The target was the chemotaxis protein CheX from Eubacteriales.

Target sequence: MNVEVINPFIQGTKQVLKTVCNVDSKMGKVFVKNKPFDDKLNITIGIFGDIKGKVNYSFDLSVALFIASKMMFMEVTTLDDISKSAICELSNMISGAIATVFSNNDKFVDITPPVFEENFNSCDVEKFISIPLELEPNKIFEINVWIEG

Starting nanobody, numbered sequentially along the chain: QVQLQESGGGLVQAGGSLRLSCAASGGTSSIYAMGWFRQAPGKEREFVAASNWIVGYTYYADSVRGRFTISRDNAKNTVYLEMNSLKPEDTAVYYCAARSKPVGLLYYREFYLFWGQGTQVTVSS

Folding the sequences together gives this model.
């Protein structure tokens, strides 16, 4: 997996988290993940065009509530359909920012609608490059990327 | 309270182009996104395109992707819809809409609380 292809995903995600949630996320150690993601909330987006692949955002309930609270300008203590849809809209903003970074390098991509899942089962990809972003102590927003080819 | 005013509708032959404008006034600092919906006779109002005002992200209905372009002028609080390669099925009343909170996806009609009066677009075969 070429690091140059992964950077737009990192840049787009950090930009949106800063803009929308006012968070200066700290990147942790990048690693390869070989197993399905259990016991996590997940949002999965397909990528197509000049780049083909999948991106998954994985996080605990506390991170979901943190993000939803920032986006809705109120304390969110339970995850309901409205707060889930706010987090899905965050993923659309991230996807748009990623596409913009790719276009600055003359690569054009389009993105599928987000799929919100409590257990990751939406694809058969075995390996992801995993990039943890720490939003606050013990609040990790994990970017999981698979690029075809 | 946000007020929206559309302009630019009209009659055009198939394959032609039109540009719609929507100017927003009154409380515009609270706008999260603006977009376009359309309603043909006897049909439900459907999503066409929207632009998020936070990061500039745009989203299009599949039926117009590649033919329509949404853009904005932040200084004028105005969004535009450039409609190219128009087809008779694009005939509809086009409504500008705005929303203040990111509580749902951009194409969810129920989250748009502010609406213009609509402008007729007619595409003749």
């Amino acid at each position: 997996m070429n690091v140059e292809v992964i950077n737009p995903f990192i840049q787009g995600t950090k930009q949106v988290l800063k803009t929308v949630c006012n968070v200066d996320s700290k990147m942790g150690k990048v690693f390869v993940k070989n197993k399905p993601f259990d016991d996590k909330l997940n949002i999965t987006i397909g990528i197509f065009g000049d780049i083909k692949g999948k991106v998954n955002y994985s996080f605990d309930l506390s991170v979901a509530l943190f993000i939803a609270s920032k986006m809705m300008f109120m304390e969110v203590t339970t995850l309901d359909d409205i707060s889930k849809s706010a987090i899905c809209e965050l993923s659309n903003m991230i996807s748009g920012a990623i596409a913009t970074v790719f276009s600055n390098n003359d690569k054009f991509v389009d993105i599928t609608p987000p799929v919100f899942e409590e257990n990751f089962n939406s694809c058969d990809v075995e390996k992801f490059i995993s990039i943890p972003l720490e939003l606050e102590p013990n609040k990790i927003f994990e970017i999981n990327v698979w690029i075809e080819g | 309270q946000v007020q929206l005013q559309e302009s630019g509708g009209g009659l055009v032959q198939a394959g032609g182009s039109l540009r719609l404008s929507c100017a927003a006034s009154g409380g515009t600092s609270s706008i999260y996104a603006m977009g376009w919906f359309r309603q043909a006779p006897g049909k439900e109002r459907e999503f066409v395109a929207a632009s998020n005002w936070i990061v500039g992200y745009t989203y299009y209905a599949d039926s117009v992707r590649g033919r329509f372009t949404i853009s904005r002028d932040n200084a004028k609080n105005t969004v535009y819809l450039e409609m190219n390669s128009l087809k008779p099925e694009d005939t509809a009343v086009y409504y500008c809409a705005a929303r203040s909170k990111p509580v749902g996806l951009l194409y969810y009609r129920e989250f748009y609380l502010f609406w213009g009066q609509g402008t007729q677009v007619t595409v003749s075969s």

All structures and changes in binding reported here were predicted by computation, and none was measured.

## Round 1: Leu106Ile

The predicted outcome of Leu106Ile, in CDR3, was a large improvement in engagement of the target. Leucine had packed against target Glu89, whereas isoleucine hydrogen-bonded to it through the backbone. In CDR2, Ile54 gained contact with target Thr19, and Tyr57 left target Asn92 to pack on Ala99 and hydrogen-bond to Asp110. The β-branched side chain may have favored a CDR3 conformation that seated the whole binder better. The mutation was carried forward.

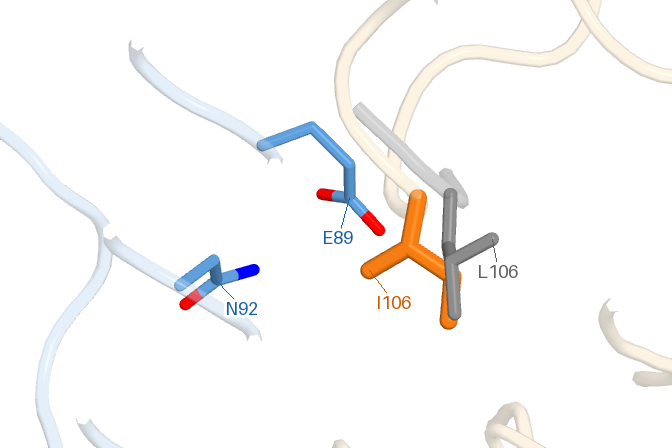
Leu106Ile beside target Glu89 and Asn92, with the old side chain in gray, the new one in orange and target residues in blue. Dashes in these pictures mark polar contacts in a single prediction; the text goes by what most predictions agree on, which may be fewer bonds.

## Round 2: Tyr59Arg

In the Tyr59Arg variant, predicted binding was much weaker than in the best design so far. This CDR2 tyrosine had packed on target Asn92 and hydrogen-bonded to its backbone. Arginine still hydrogen-bonded to Asn92 but lost the packing. Binder Tyr57 also shifted from target Ala99, Asp110 and Ile111 toward Glu89, Asn92 and Met93, suggesting that the ring at position 59 helped hold its neighbor in place. Tyr59 was retained.

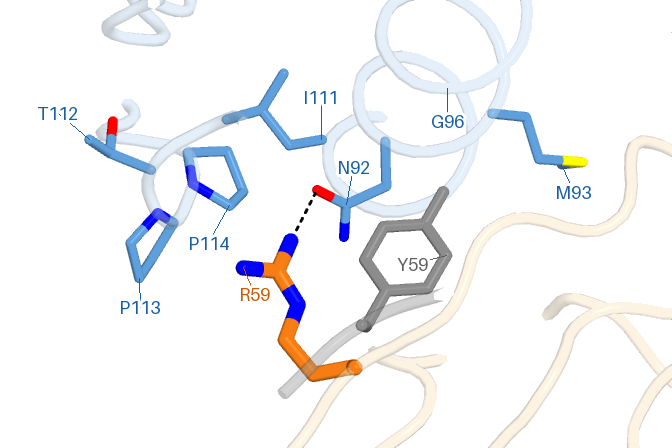
Tyr59Arg with target Asn92, Met93, Gly96 and Ile111.

## Round 3: Tyr59Leu

Predicted engagement of the target waned sharply with Tyr59Leu. Leucine lost the tyrosine's hold on target Asn92 and made no stable contact of its own. Binder Tyr57 again moved toward target Glu89, Asn92 and Met93, this time leaving Gly96, Ala99 and Asp110. Neither a polar nor a hydrophobic replacement had sufficed, plausibly because tyrosine supplied both a flat packing surface and a hydroxyl. The mutation was discarded.

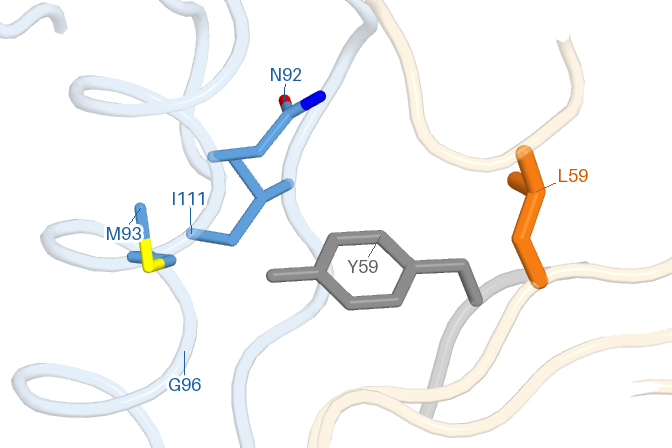
Tyr59Leu with target Asn92, Met93, Gly96 and Ile111.

## Round 4: Tyr32Phe and Tyr59Asn

Tyr32Phe and Tyr59Asn were modeled together and appeared to impair binding severely. Tyr32, in CDR1, had hydrogen-bonded to target Glu89 and packed on Glu89 and Met93. Phenylalanine lacked its hydroxyl, while asparagine at position 59 lacked the ring that had rested on target Asn92. The variant could not be placed reliably on the target, and the loss could not be apportioned between the mutations. Both tyrosines stayed.

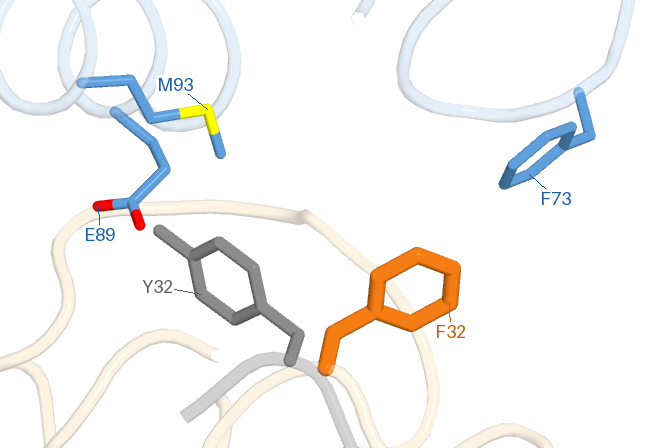
Tyr32Phe with target Phe73, Glu89 and Met93.

## Round 5: Gly104Asp and Tyr107Asp

With Gly104Asp and Tyr107Asp, both in CDR3, predicted affinity worsened greatly. Gly104 had grazed target Ser85, Ala86 and Glu89, and Tyr107 had hydrogen-bonded to target Asn92 while packing on Asn92 and Pro113. The new binding mode was uncertain. Negative charge near Glu89 and removal of the aromatic ring were both plausible causes, and neither mutation was kept.

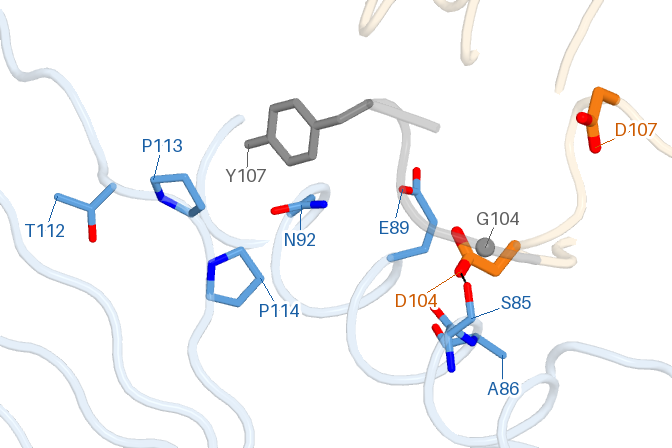
Gly104Asp and Tyr107Asp with target Ser85, Ala86, Glu89, Asn92 and Pro113.

## Round 6: Gly104His

The predicted affinity conferred by Gly104His trailed far behind that of the best design so far. No dependable complex emerged. Glycine had lain against the target helix at Ser85, Ala86 and Glu89, where there was probably little room for an imidazole ring. The loop may also have needed backbone angles that glycine adopts most easily. Gly104 was retained.

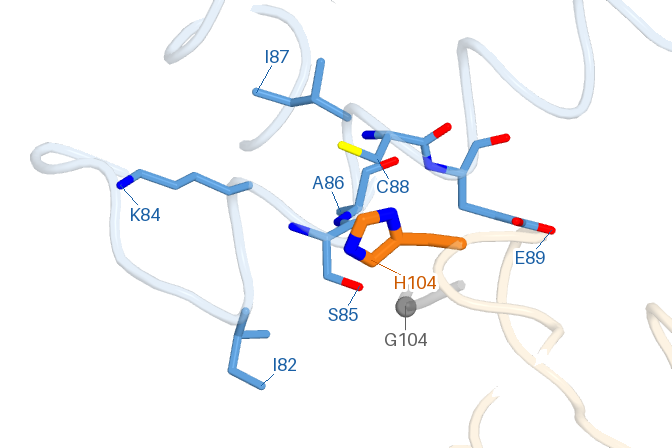
Gly104His, overlaid on the earlier design's pose, with target Ser85, Ala86 and Glu89.

## Round 7: Tyr57Glu and Gly104Arg

The computed outcome of Tyr57Glu with Gly104Arg was a large loss in engagement. Binder Tyr57 had packed on target Gly96, Ala99 and Ile111 and hydrogen-bonded to Asp110 and the backbone of Val109. Glutamate would offer less packing surface and might repel Asp110, while arginine would crowd the space that binder Gly104 had occupied. With no reliable placement, these explanations could not be distinguished. The pair was rejected.

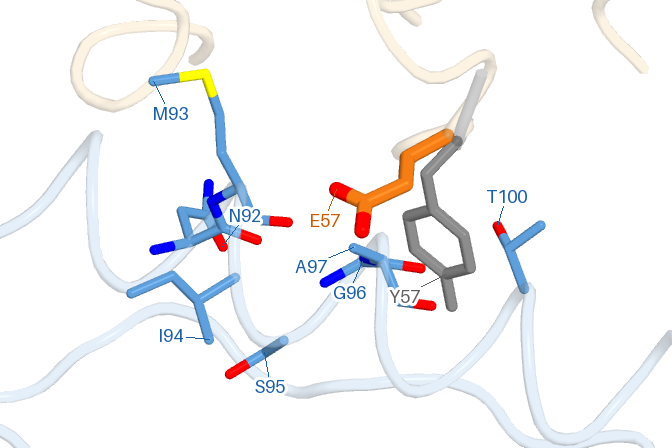
Tyr57Glu, overlaid on the earlier design's pose, with target Asn92, Met93, Gly96, Ala97 and Thr100.

## Round 8: Leu105Asn

In the Leu105Asn variant, modeled binding was far weaker than in the best design so far. This CDR3 leucine had packed on target Cys88, Glu89 and Pro114, with a backbone hydrogen bond to Ser85. The variant's position on the target was unresolved. Asparagine is shorter and polar, so it probably filled this largely nonpolar site poorly and was costly to bury. Leu105 stayed.

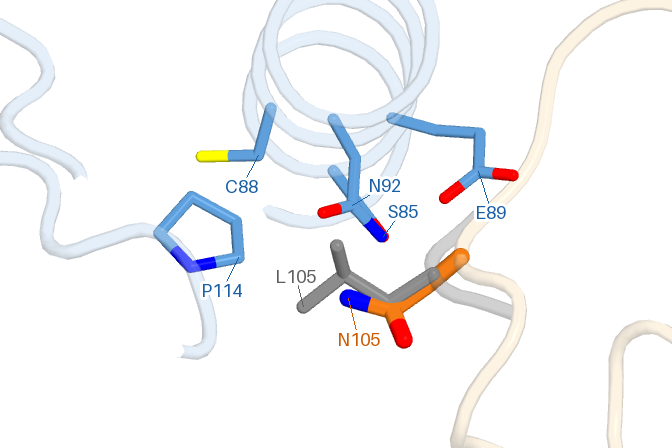
Leu105Asn, overlaid on the earlier design's pose, with target Ser85, Cys88, Glu89 and Pro114.

## Round 9: Val55Tyr and Gly104Leu

Engagement by the variant carrying Val55Tyr and Gly104Leu was predicted to fall steeply. Val55, in CDR2, had packed on target Met93, and binder Gly104 had skimmed the helix around target Ala86. Both mutations added bulk close to the target, and no convincing complex was obtained. Crowding at either site could have been responsible, and neither mutation was adopted.

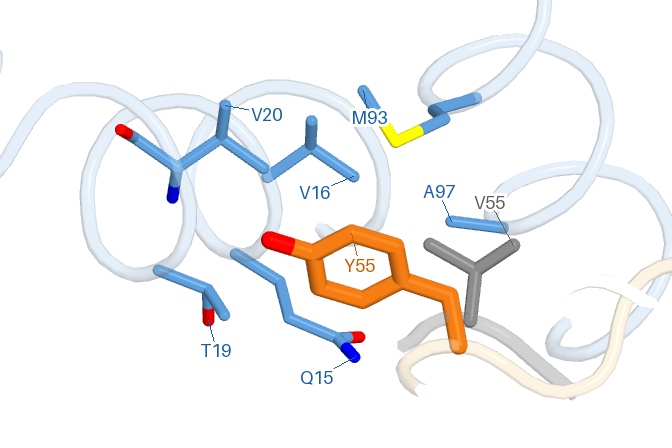
Val55Tyr, overlaid on the earlier design's pose, with target Val16, Thr19, Val20, Met93 and Ala97.

## Round 10: Leu105Ile and Ile106Leu

Modeling of Leu105Ile with Ile106Leu indicated greatly impaired binding. The swap preserved composition but changed the branching at two adjacent CDR3 residues, which had formed backbone hydrogen bonds to target Ser85 and Glu89, respectively. The resulting arrangement was uncertain. Isoleucine might have fitted poorly against target Cys88 and Pro114, but undoing the round 1 mutation could itself have explained the loss. The swap was discarded.

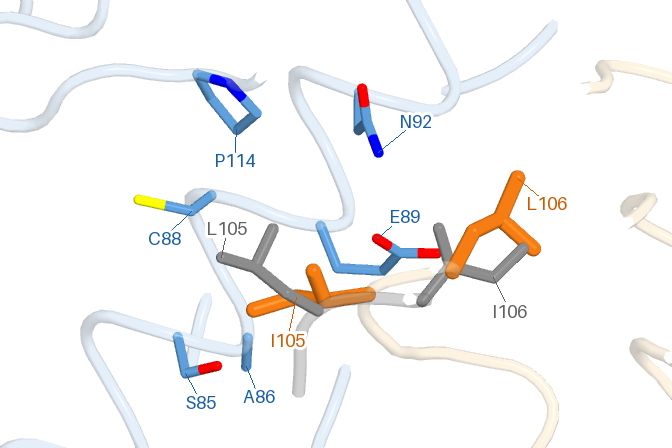
Leu105Ile and Ile106Leu, overlaid on the earlier design's pose, with target Ser85, Cys88, Glu89 and Pro114.

## Round 11: Tyr59Arg and Ile106Leu

For Tyr59Arg combined with Ile106Leu, computed affinity worsened markedly. The mutations replaced binder residues that had hydrogen-bonded to target Asn92 and Glu89, and the variant had no well-defined binding mode. Arg59 and Leu106 had each fared worse in an earlier single comparison, and pairing them brought no rescue. Neither was kept.

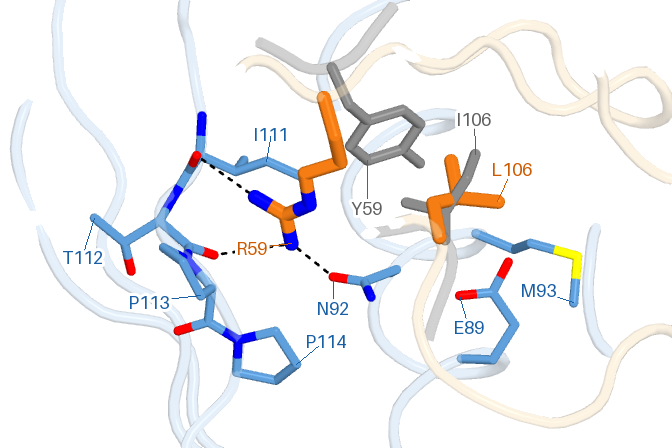
Tyr59Arg and Ile106Leu with target Glu89, Asn92, Met93 and Pro113.

## Round 12: Ile54Ser

The affinity predicted for Ile54Ser fell far below that of the best design so far. This CDR2 isoleucine had packed on target Thr19, which the small, polar serine only brushed. Binder Pro102, in CDR3, also lost contact with target Met93. Reduced nonpolar packing may have contributed, although these modest changes did not clearly account for so large a loss. Ile54 was retained.

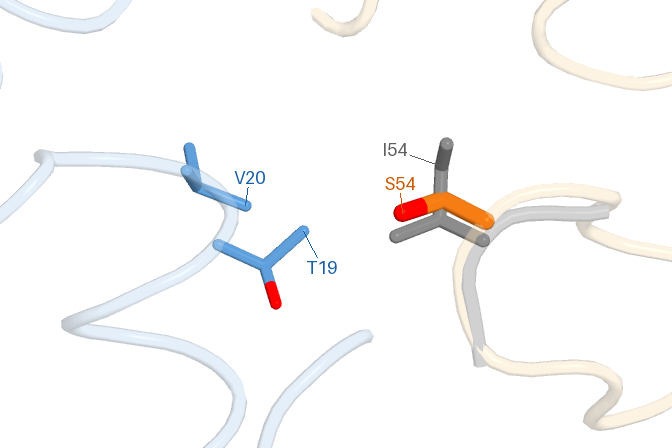
Ile54Ser with target Thr19 and Val20.

## Round 13: Val55Ile and Tyr108Asp

The predicted outcome of Val55Ile with Tyr108Asp was an improvement in engagement. Isoleucine packed on target Met93, as valine had, and CDR3 position 108 made no lasting target contact before or after. The contacts of binder Ile54 with target Thr19 and binder Pro102 with target Met93 disappeared, so they were apparently dispensable here. The contacts did not explain the gain, nor could it be credited to either mutation alone. Both were carried forward.

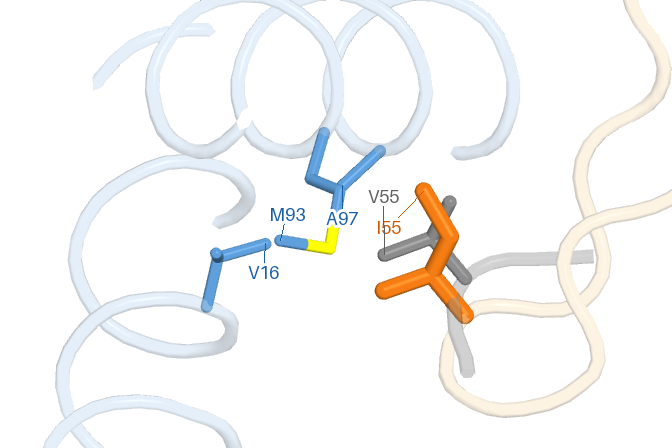
Val55Ile with target Val16, Met93 and Ala97.

## Round 14: Gly104Leu

In the Gly104Leu variant, binding was computed to be much weaker than in the best design so far. Binder Gly104 had by then formed a backbone hydrogen bond to target Ser85, whereas the leucine variant could not be positioned with confidence. As with histidine, a single mutation was enough for a large loss, supporting the inference that this close approach to the helix left little room for a side chain. Glycine stayed.

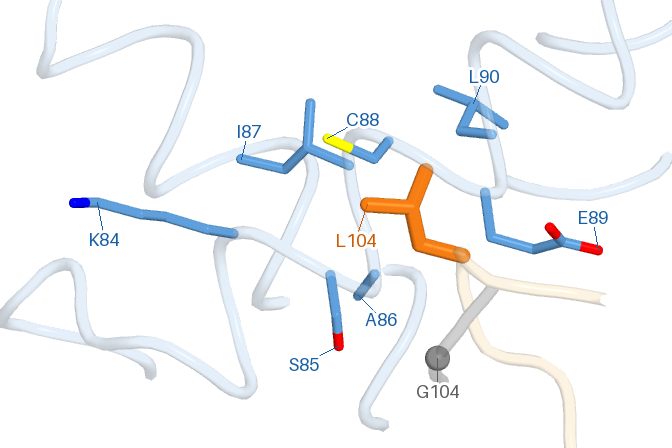
Gly104Leu, overlaid on the earlier design's pose, with target Ser85, Ala86, Cys88 and Glu89.

## Round 15: Lys101Arg

Predicted engagement persisted essentially unchanged with Lys101Arg. Neither residue at this CDR3 position made a sustained contact with the target. Exchanging one long, positively charged side chain for another presumably left the interface undisturbed. Lysine was kept.

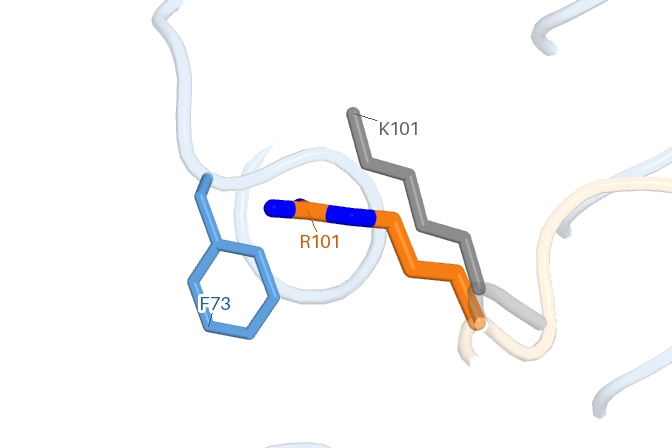
Lys101Arg with target Phe73.

## Round 16: Gly56Pro

When Gly56Pro was modeled, it appeared to enhance binding. This CDR2 glycine had made no consistent target contact, and proline touched target Thr100 only lightly. The adjacent binder Ile55, however, gained packing on target Val16, Thr19 and Val20. Proline restricts the backbone and may have held the loop in a shape that presented Ile55 to this mostly hydrophobic helical surface. The mutation was carried forward.

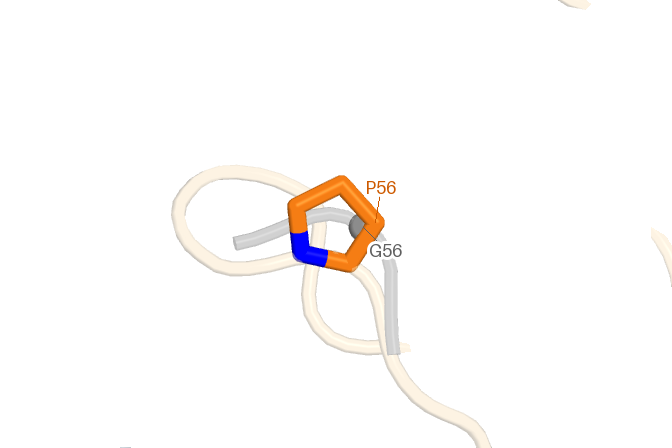
Gly56Pro, with no target residue near enough to be drawn.

## Round 17: Lys101Arg

With Lys101Arg, now in the Pro56 background, predicted affinity was roughly maintained. Once again, neither lysine nor arginine engaged the target steadily, which suggested that the change in CDR2 had created no role for this CDR3 side chain. The mutation was not adopted.

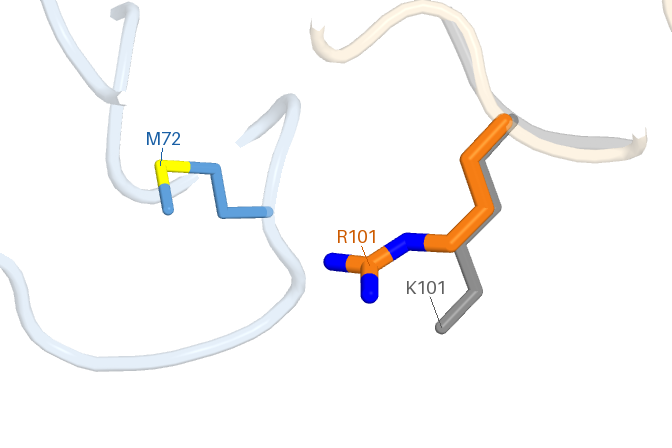
Lys101Arg with target Met72.

## Final design

The best design overall came from round 16 and carried Val55Ile, Gly56Pro, Leu106Ile and Tyr108Asp. Its interface was modeled with confidence, and it was predicted to bind far better than the starting nanobody.

Final sequence: QVQLQESGGGLVQAGGSLRLSCAASGGTSSIYAMGWFRQAPGKEREFVAASNWIIPYTYYADSVRGRFTISRDNAKNTVYLEMNSLKPEDTAVYYCAARSKPVGLIYDREFYLFWGQGTQVTVSS

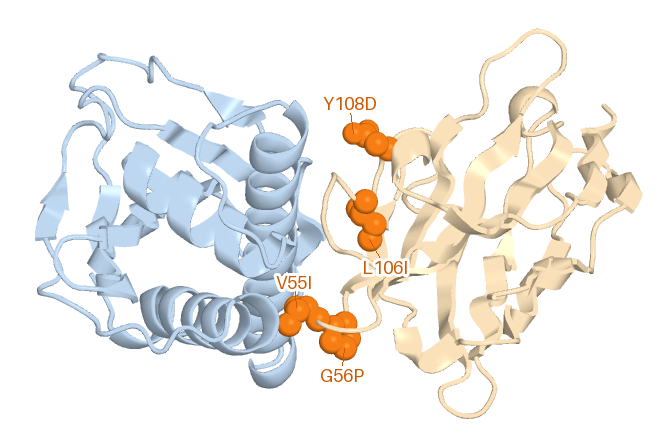
The final complex, with the target in pale blue, the binder in pale orange and side chains that differ from the start as orange spheres.

## What the predictions favored

The predicted interface centered on the target's helical surface from Ser85 to Ala99. Its polar residues were met by binder tyrosines able both to pack and to hydrogen-bond: Tyr32 at target Glu89, Tyr59 and Tyr107 at target Asn92, and Tyr57 reaching across target Gly96, Ala99 and Ile111 to Asp110. Only Tyr59 was tested alone. Framework Arg65 added a salt bridge to target Asp110 and packed on Phe48.

Nonpolar patches were matched by hydrophobic side chains. Binder Ile55 lay against target Val16, Thr19, Val20, Met93 and Ala97, and binder Leu105 against target Cys88 and Pro114. Binder Pro102 covered target Met71 and Met93, and binder Phe111 covered target Ile82. The predictions also favored residues that probably shaped the loops: proline at binder position 56, glycine at 104 and isoleucine at 106, whose backbone bonded to target Glu89.

They disfavored bulk at binder position 104, replacement of Tyr59, small polar residues at 54 or 105, and a return to leucine at 106. Lysine and arginine served about equally at 101.